# Side-chain replacements in a minibinder for a Fulvimarina thioesterase

The surface covered by the binder comprised a stretch of β-sheet, an adjacent helix and several loops of a predicted thioesterase from Fulvimarina. All structures were modeled, so every effect on binding described here is a prediction and not a measurement.

Target sequence: MADLPQREDYPHITEDKLRFADMDRQGHVNNVAFMQFLEQARCEVVYDPDDPLAPEGCAFVVAHIAIDFLDEMIWPGTVETATRVQSVGRSSIKIEQALFQNGKPCAKAFSVVVLTNETNRRSTPLPDEAVARMRALEMSR

Starting binder, 77 residues: SRRVRRLVLVVSPSGDGDDFDDDDYDGPFPLVFRVVEDADGEFEFSDEELRQMAQLAARQFPFASDFSEEFLVVRAN

Structure prediction before any mutation:
């Protein structure tokens, strides 16, 4: 219980409807779908086509993904993906996420995304505005 | 509720999966996908599930021109 994610600890919530096609042959939501929900929510945080976080000529790449599968999800229903920024580095953003169904934690995930220059393919420092926007999504404990 | 053992998918530049640092990414070079399974329990992913998860992760690497489909499952001690 002490190591389980709590929904209220996350400032960003994405809600998705479970699809019948997400079910495996055992009648549970397949593990690939967990990753797809996590990806959707992560993209909502780091991509805004009207106000991009990445400067022109740069893109975020995923450098690390870790997923703990905690419990099954059942169709029909919805899933809530909770996202917070754990920390902001020089060129990277460490992101913590969790999946919930009806308040039950179903997964906990950790990822690192790195801002890279598309021309030389090297990491590049986050601009100050990106740092400020990502720090607004940190949770103070 | 039922405890499910962990699956860790580590994506890192060129062989550095366990030692990743915030500024460790130093492209351009091939990215290596690793799957690390927690050894405390029994949890199986099919080969197809692992392939699909790796493909989803890979699409977020716009510079990956030499994607390797080699998967390494390392059990945690």

Each mutant was made from, and compared with, the working design, meaning the best obtained up to that point.

## The binder's strands, loops and helix

The starting binder could not be placed reliably on the target, so its residues had no assignable contacts. The first mutant, Y25E+F43L, changed aromatic residues in a loop and the third strand. It ranked about the same and also lacked a dependable pose.

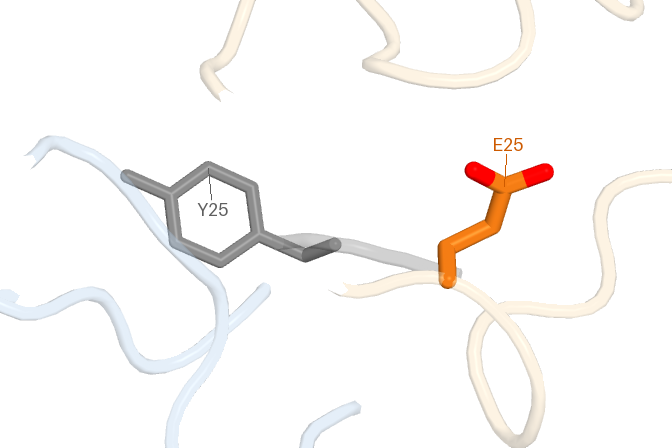
Y25E, with the old binder superimposed on the new pose, the old side chain gray and the new one orange; target residues, blue elsewhere, are too distant to be drawn. These views use one predicted model apiece and draw its polar contacts as dashes; the description keeps to bonds found in a majority of the models.

R2H+R5Q replaced two arginines in the first strand. Predicted binding was essentially unchanged, and removing this positive charge left the placement uncertain.

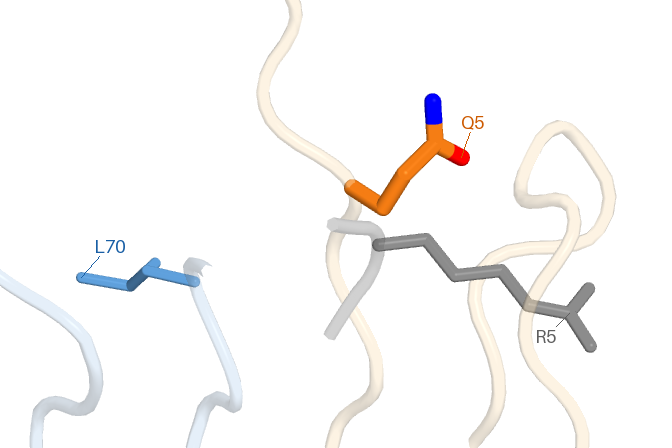
R5Q near target Leu70, with the old binder superimposed on the new pose.

R3S+Q60H+F63M altered the first strand, the helix and the loop following it. The ranking scarcely moved, and no reliable interface emerged.

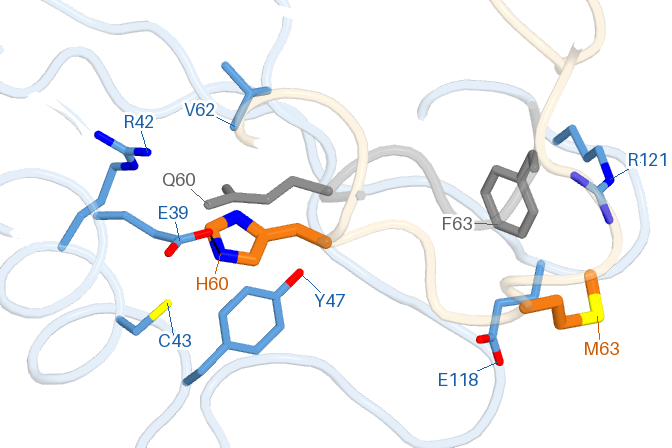
Q60H and F63M with target residues including Glu39, Arg42, Val62 and Arg121.

V4N+R5Q put neighboring amides in the first strand. The pair was predicted to be neutral, with the binding mode still undefined.

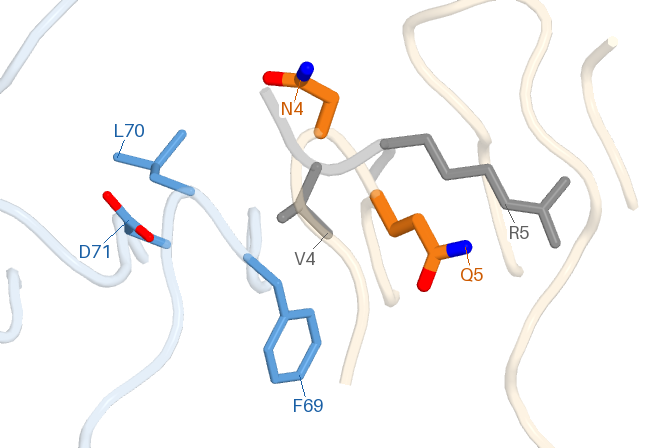
V4N and R5Q beside target Phe69, Leu70 and Asp71.

D22R+Y25H reversed a charge and exchanged an aromatic ring in the binder's acidic loop. This mutant ranked level with the start and had no trustworthy pose either.

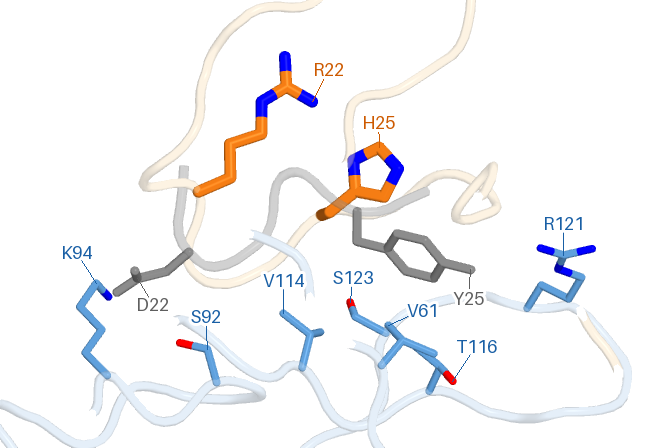
D22R and Y25H with target residues including Ser92, Lys94, Val114 and Ser123.

D26L+Q60E took a negative charge from that loop and added one to the helix, again at positions without assignable contacts. Predicted binding was stronger, and the mutant became the working design. Binder Leu26 packed against target Thr116. Binder Glu60 lay against target Val62 and formed a salt bridge with Arg42, although it also pressed on the like-charged Glu39. Either the nonpolar contact or the ion pair may have helped to settle the pose.

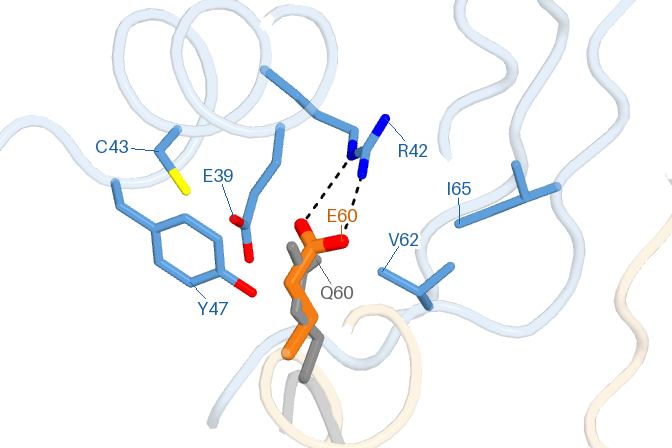
Q60E with target residues including Glu39, Arg42, Val62 and Ile65.

## The edges of the interface

In R3M+D23T+D24N, binder Arg3 in the first strand had grazed target Phe69. In the loop, binder Asp23 had formed a salt bridge with target Arg90, and Asp24 had brushed Ser123. The replacements were predicted to be tolerated, without a gain, and were not kept. Binder Thr23 made backbone hydrogen bonds to target Ser123, perhaps offsetting the lost ion pair, while Met3 and Asn24 stayed peripheral.

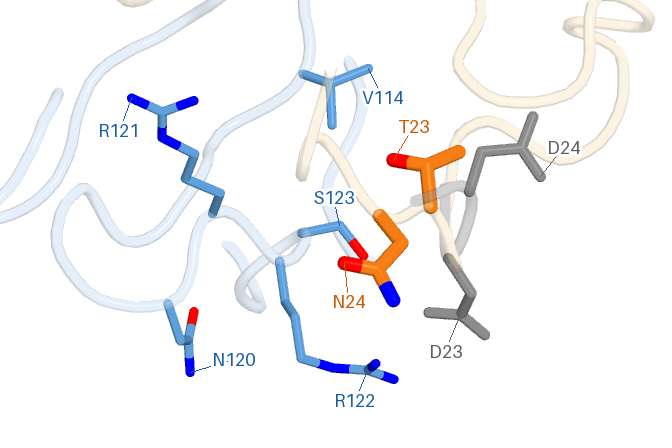
D23T and D24N near target Arg121, Arg122 and Ser123, with the old binder superimposed on the new pose.

R5N+E49M replaced a strand residue and a helix residue that both hydrogen-bonded to target Asn31; binder Arg5 also paired with the backbone of target Phe69. The mutant ranked about the same and was set aside. Both bonds to Asn31 disappeared, but binder Asn5 preserved the backbone pairing, which needs no particular side chain. Binder Phe43 gained packing around target Phe69, possibly in compensation.

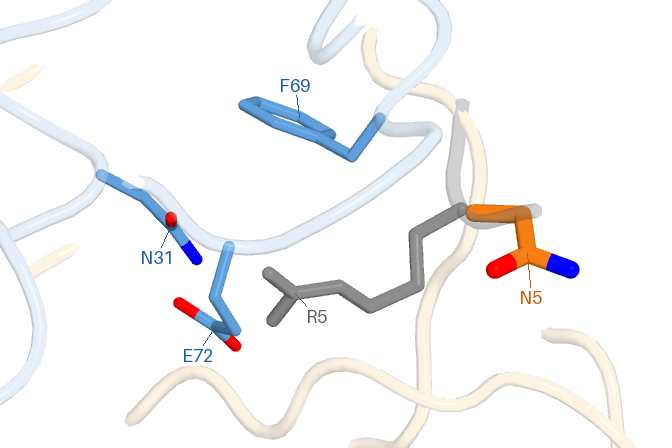
R5N with target Asn31, Phe69 and Glu72.

F29E+F61Y changed two binder loop residues: Phe29, which had no persistent contact, and Phe61, which rested on target Val61. Predicted binding held steady, so the working design stayed. Binder Glu29 remained free of lasting contacts and Tyr61 kept the same partner, suggesting that the extra hydroxyl mattered little.

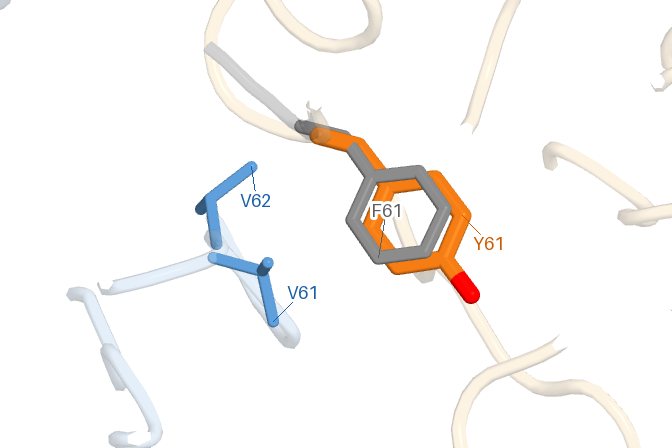
F61Y beside target Val61 and Val62.

## The paired strands and the acidic loop

Before L9F+D22E, binder Leu9 in the first strand had paired with the backbone of target Ile65. Binder Asp22 had packed against target Arg90 and bonded through backbone to Ser123. Predicted binding became much stronger, and both replacements were carried forward.

The pose shifted. Binder Phe9 kept the backbone pairing and reached Met35 on the target helix, while Glu22 packed on target Ser92 and Val112 and formed a salt bridge with Lys94. Binder Arg6, Leu7 and Val10 gained packing along the target strand. The larger ring and longer acid probably supported a closer fit, but their contributions were not separated.

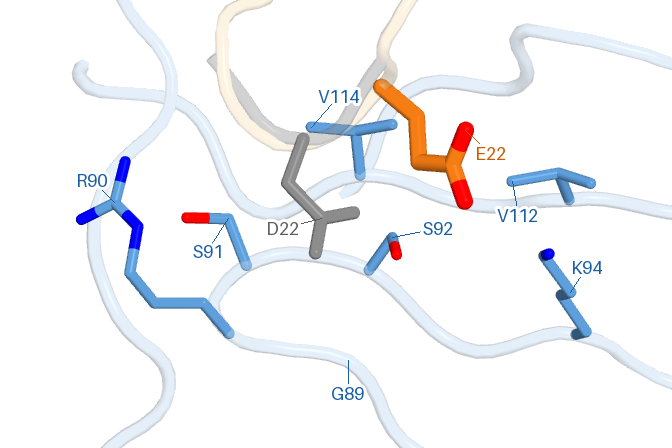
D22E with target residues including Arg90, Ser92, Lys94 and Val112.

L7E+L26E replaced two binder leucines with acids. Leu7 had paired with the backbone of target Ile67 and packed on Phe69, and Leu26 now leaned on target Arg122. This mutant ranked far worse and was discarded. Binder Glu26 gained a salt bridge with Arg122, but Glu7 only skimmed the target strand, and binder Arg5 and Arg6 lost their bonds to it. A charge among nonpolar side chains probably disrupted the strand pairing.

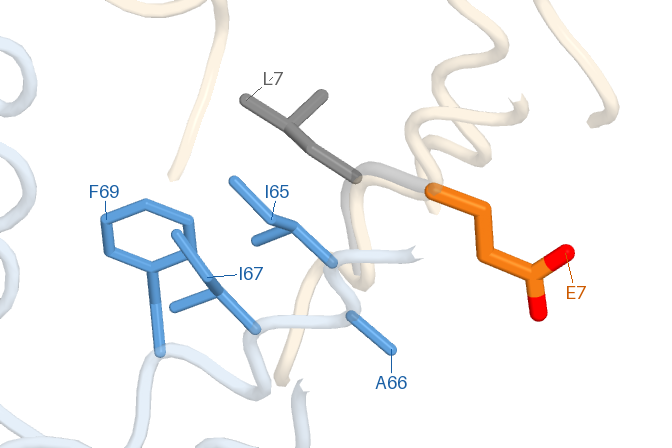
L7E with target Ile65, Ala66, Ile67 and Phe69.

L7W+F9W enlarged the strand residues that lay against target Phe69 and Met35, respectively. The pair was predicted to be severely damaging and was dropped. No reliable pose remained. Although nonpolar groups seemed to suit this surface, one or both indoles may have been too bulky to let the backbones meet.

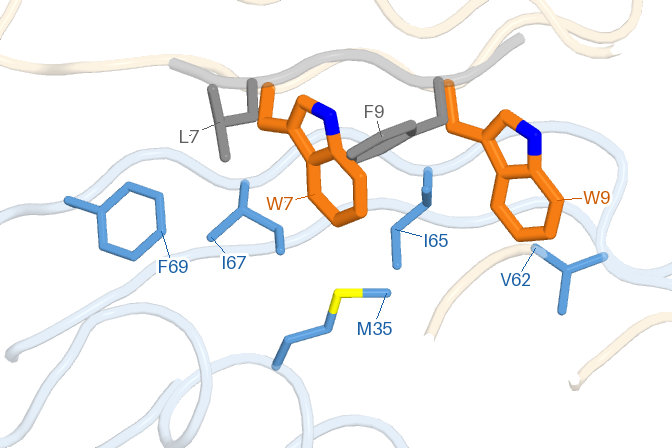
L7W and F9W with target residues including Met35, Ile65, Ile67 and Phe69.

F20H+Y25W altered two aromatics in the binder loop. Phe20 had packed on target Ala63, while Tyr25 had covered target Val61, Val114 and Thr116 and paired with the Ser123 backbone. Predicted binding was far weaker, and neither replacement was kept. The binder again lost its defined placement, perhaps because histidine was too polar for this patch or tryptophan too large.

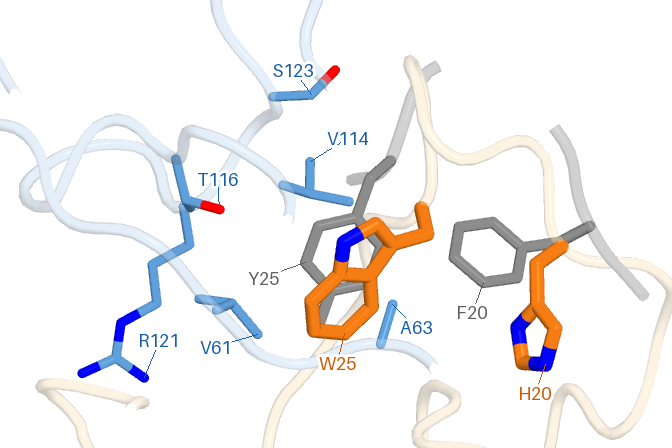
F20H and Y25W with target residues including Val61, Ala63, Val114 and Thr116.

G27W+L56V changed binder Gly27, a loop residue with only a glancing contact to target Arg121, and Leu56, a helix residue lying on target Met35. The mutant ranked much worse and was not retained. Binder Trp27 packed extensively, including on target Val61, Ala63 and Val114, and Val56 still reached Met35. However, binder Arg6, Leu7 and Val10 lost their packing on the target strand. The new local contacts may have come at the expense of the overall fit.

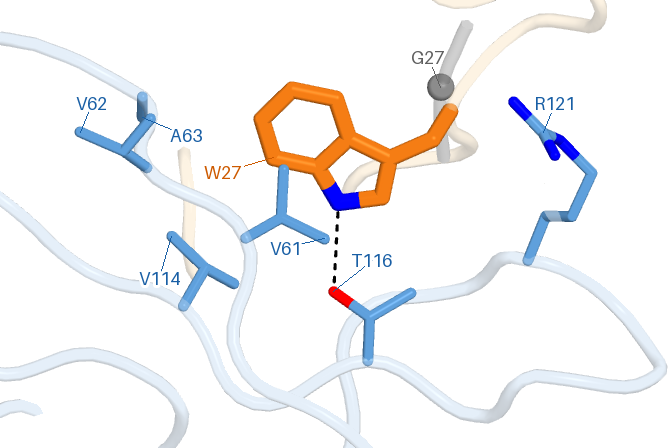
G27W with target residues including Val61, Ala63, Val114, Thr116 and Arg121.

## The binder helix and flanking contacts

R5K+V8T+P62G involved binder Arg5, paired with the backbone of target Phe69; Val8, lightly touching the target strand; and Pro62, which packed on target Val61 from the loop after the helix. The combination was predicted to be highly damaging and was rejected. Binder Lys5 and Thr8 kept their predecessors' contacts, but Gly62 hardly reached Val61, and binder Leu7 and Phe61 lost packing. Exchanging rigid proline for flexible glycine may have loosened the loop, although this was not tested alone.

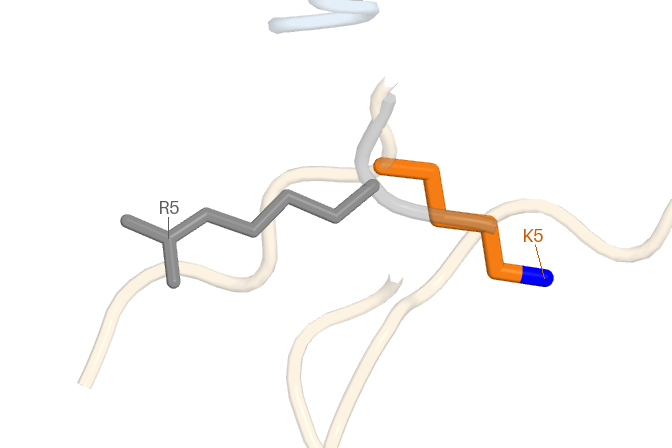
R5K, with no target residue near enough to be drawn.

In F43I+E60D+F63Y, binder Phe43 in the third strand had packed on target Phe34 and on Phe69 through Glu72. Binder Glu60 had formed its salt bridge with target Arg42 beside Glu39, and Phe63 had touched target Val61 and Arg121. Predicted binding weakened sharply, leaving the working design in place. Binder Asp60 kept the salt bridge and Tyr63 added a hydrogen bond to target Thr116, but Ile43 made no lasting contact. Loss of the broad aromatic packing was the likeliest cause.

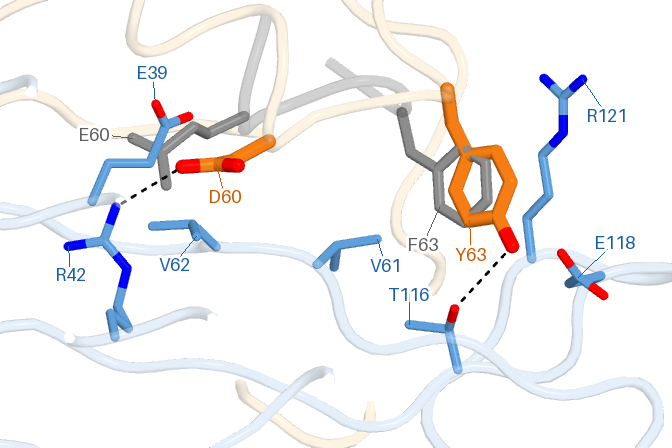
E60D and F63Y with target residues including Glu39, Arg42, Thr116 and Arg121.

D24L+E42P+E60Q replaced three binder acids. The loop residues Asp24 and Glu42 had, respectively, brushed target Arg90 and Ser123 and sat near the like-charged target Asp71. Glu60 had lain between target Glu39 and Arg42. The combination was predicted to be highly advantageous and became the working design.

Binder Leu24 paired with the backbone of target Ser123, and Pro42 packed on target Phe69 and Leu70. Binder Gln60, the starting residue restored, hydrogen-bonded to target Arg42 and packed on Glu39 and Ile65. Relief of charge repulsion at two sites plausibly contributed, though no single replacement could be credited. The return to glutamine suggested that the earlier salt bridge was dispensable in this setting.

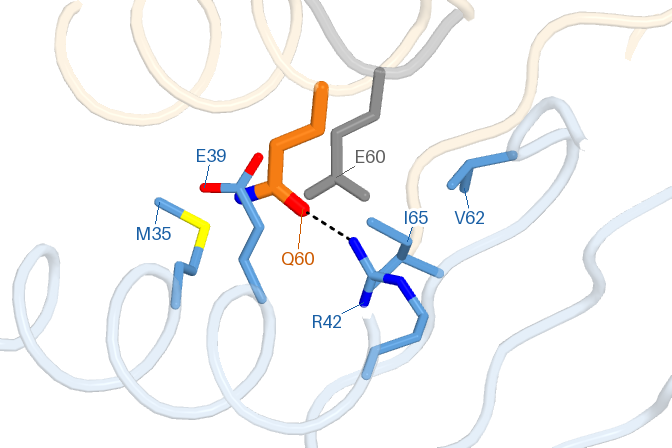
E60Q with target Met35, Glu39, Arg42, Val62 and Ile65.

Y25F+F61M changed binder Tyr25, which now rested on target Arg121, and Phe61, which spanned target Val62 through Ile65. The mutant ranked worse and was not adopted. Both new side chains kept the same partners, so the contacts did not explain the decline.

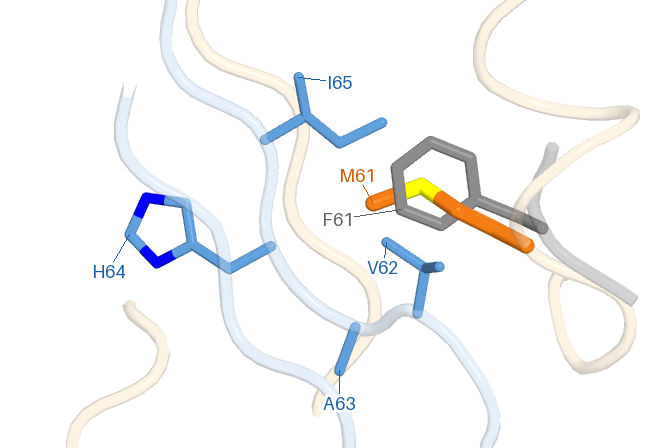
F61M with target Val62, Ala63, His64 and Ile65.

## The interface as a whole

The best design overall was the one produced by D24L+E42P+E60Q. It differed from the start by L9F+D22E+D24L+D26L+E42P, ranked far better and had a confidently modeled interface.

Final binder: SRRVRRLVFVVSPSGDGDDFDEDLYLGPFPLVFRVVEDADGPFEFSDEELRQMAQLAARQFPFASDFSEEFLVVRAN

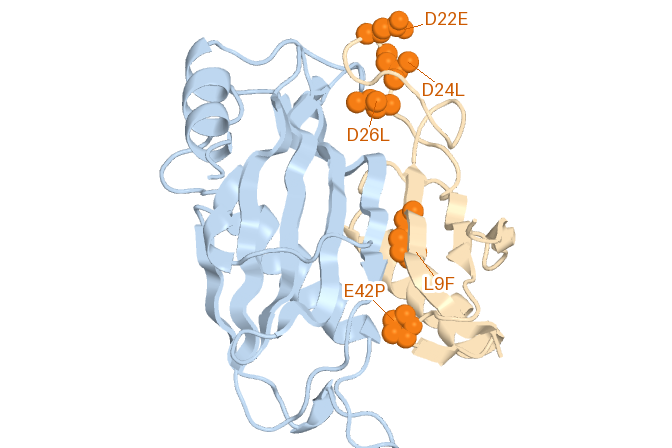
The final complex, with the target pale blue, the binder pale orange and side chains that differ from the start shown as orange spheres.

The predictions favored a binder strand whose backbone, at positions 5, 7, 9 and 11, paired with target Phe69, Ile67, Ile65 and Ala63. Nonpolar side chains accompanied this pairing, with binder Leu7 on target Phe69 and Phe9 on Met35 and Ile65, while binder Arg6 formed a salt bridge with target Asp68. Binder Phe43 and Pro42 covered the region around target Phe69, and Phe61, Pro62 and Phe63 covered the strand's other end, near target Val61.

In the loop, the models favored nonpolar binder residues at 20 and 26 against the sheet around target Val114, and backbone bonds to target Arg121 and Ser123. Binder Asp21 hydrogen-bonded to target Arg90 through Ser92, and Asp23 paired with Arg122. Neutral residues were preferred at binder positions 42 and 60, near target Asp71 and Glu39.

Because every mutant combined replacements, the features to avoid were inferences: charge at binder position 7, tryptophan in the paired strand or at 25 and 27, and loss of Phe20, Phe43 or Pro62. Extra local contacts did not improve predicted binding when the packing between the paired strands suffered.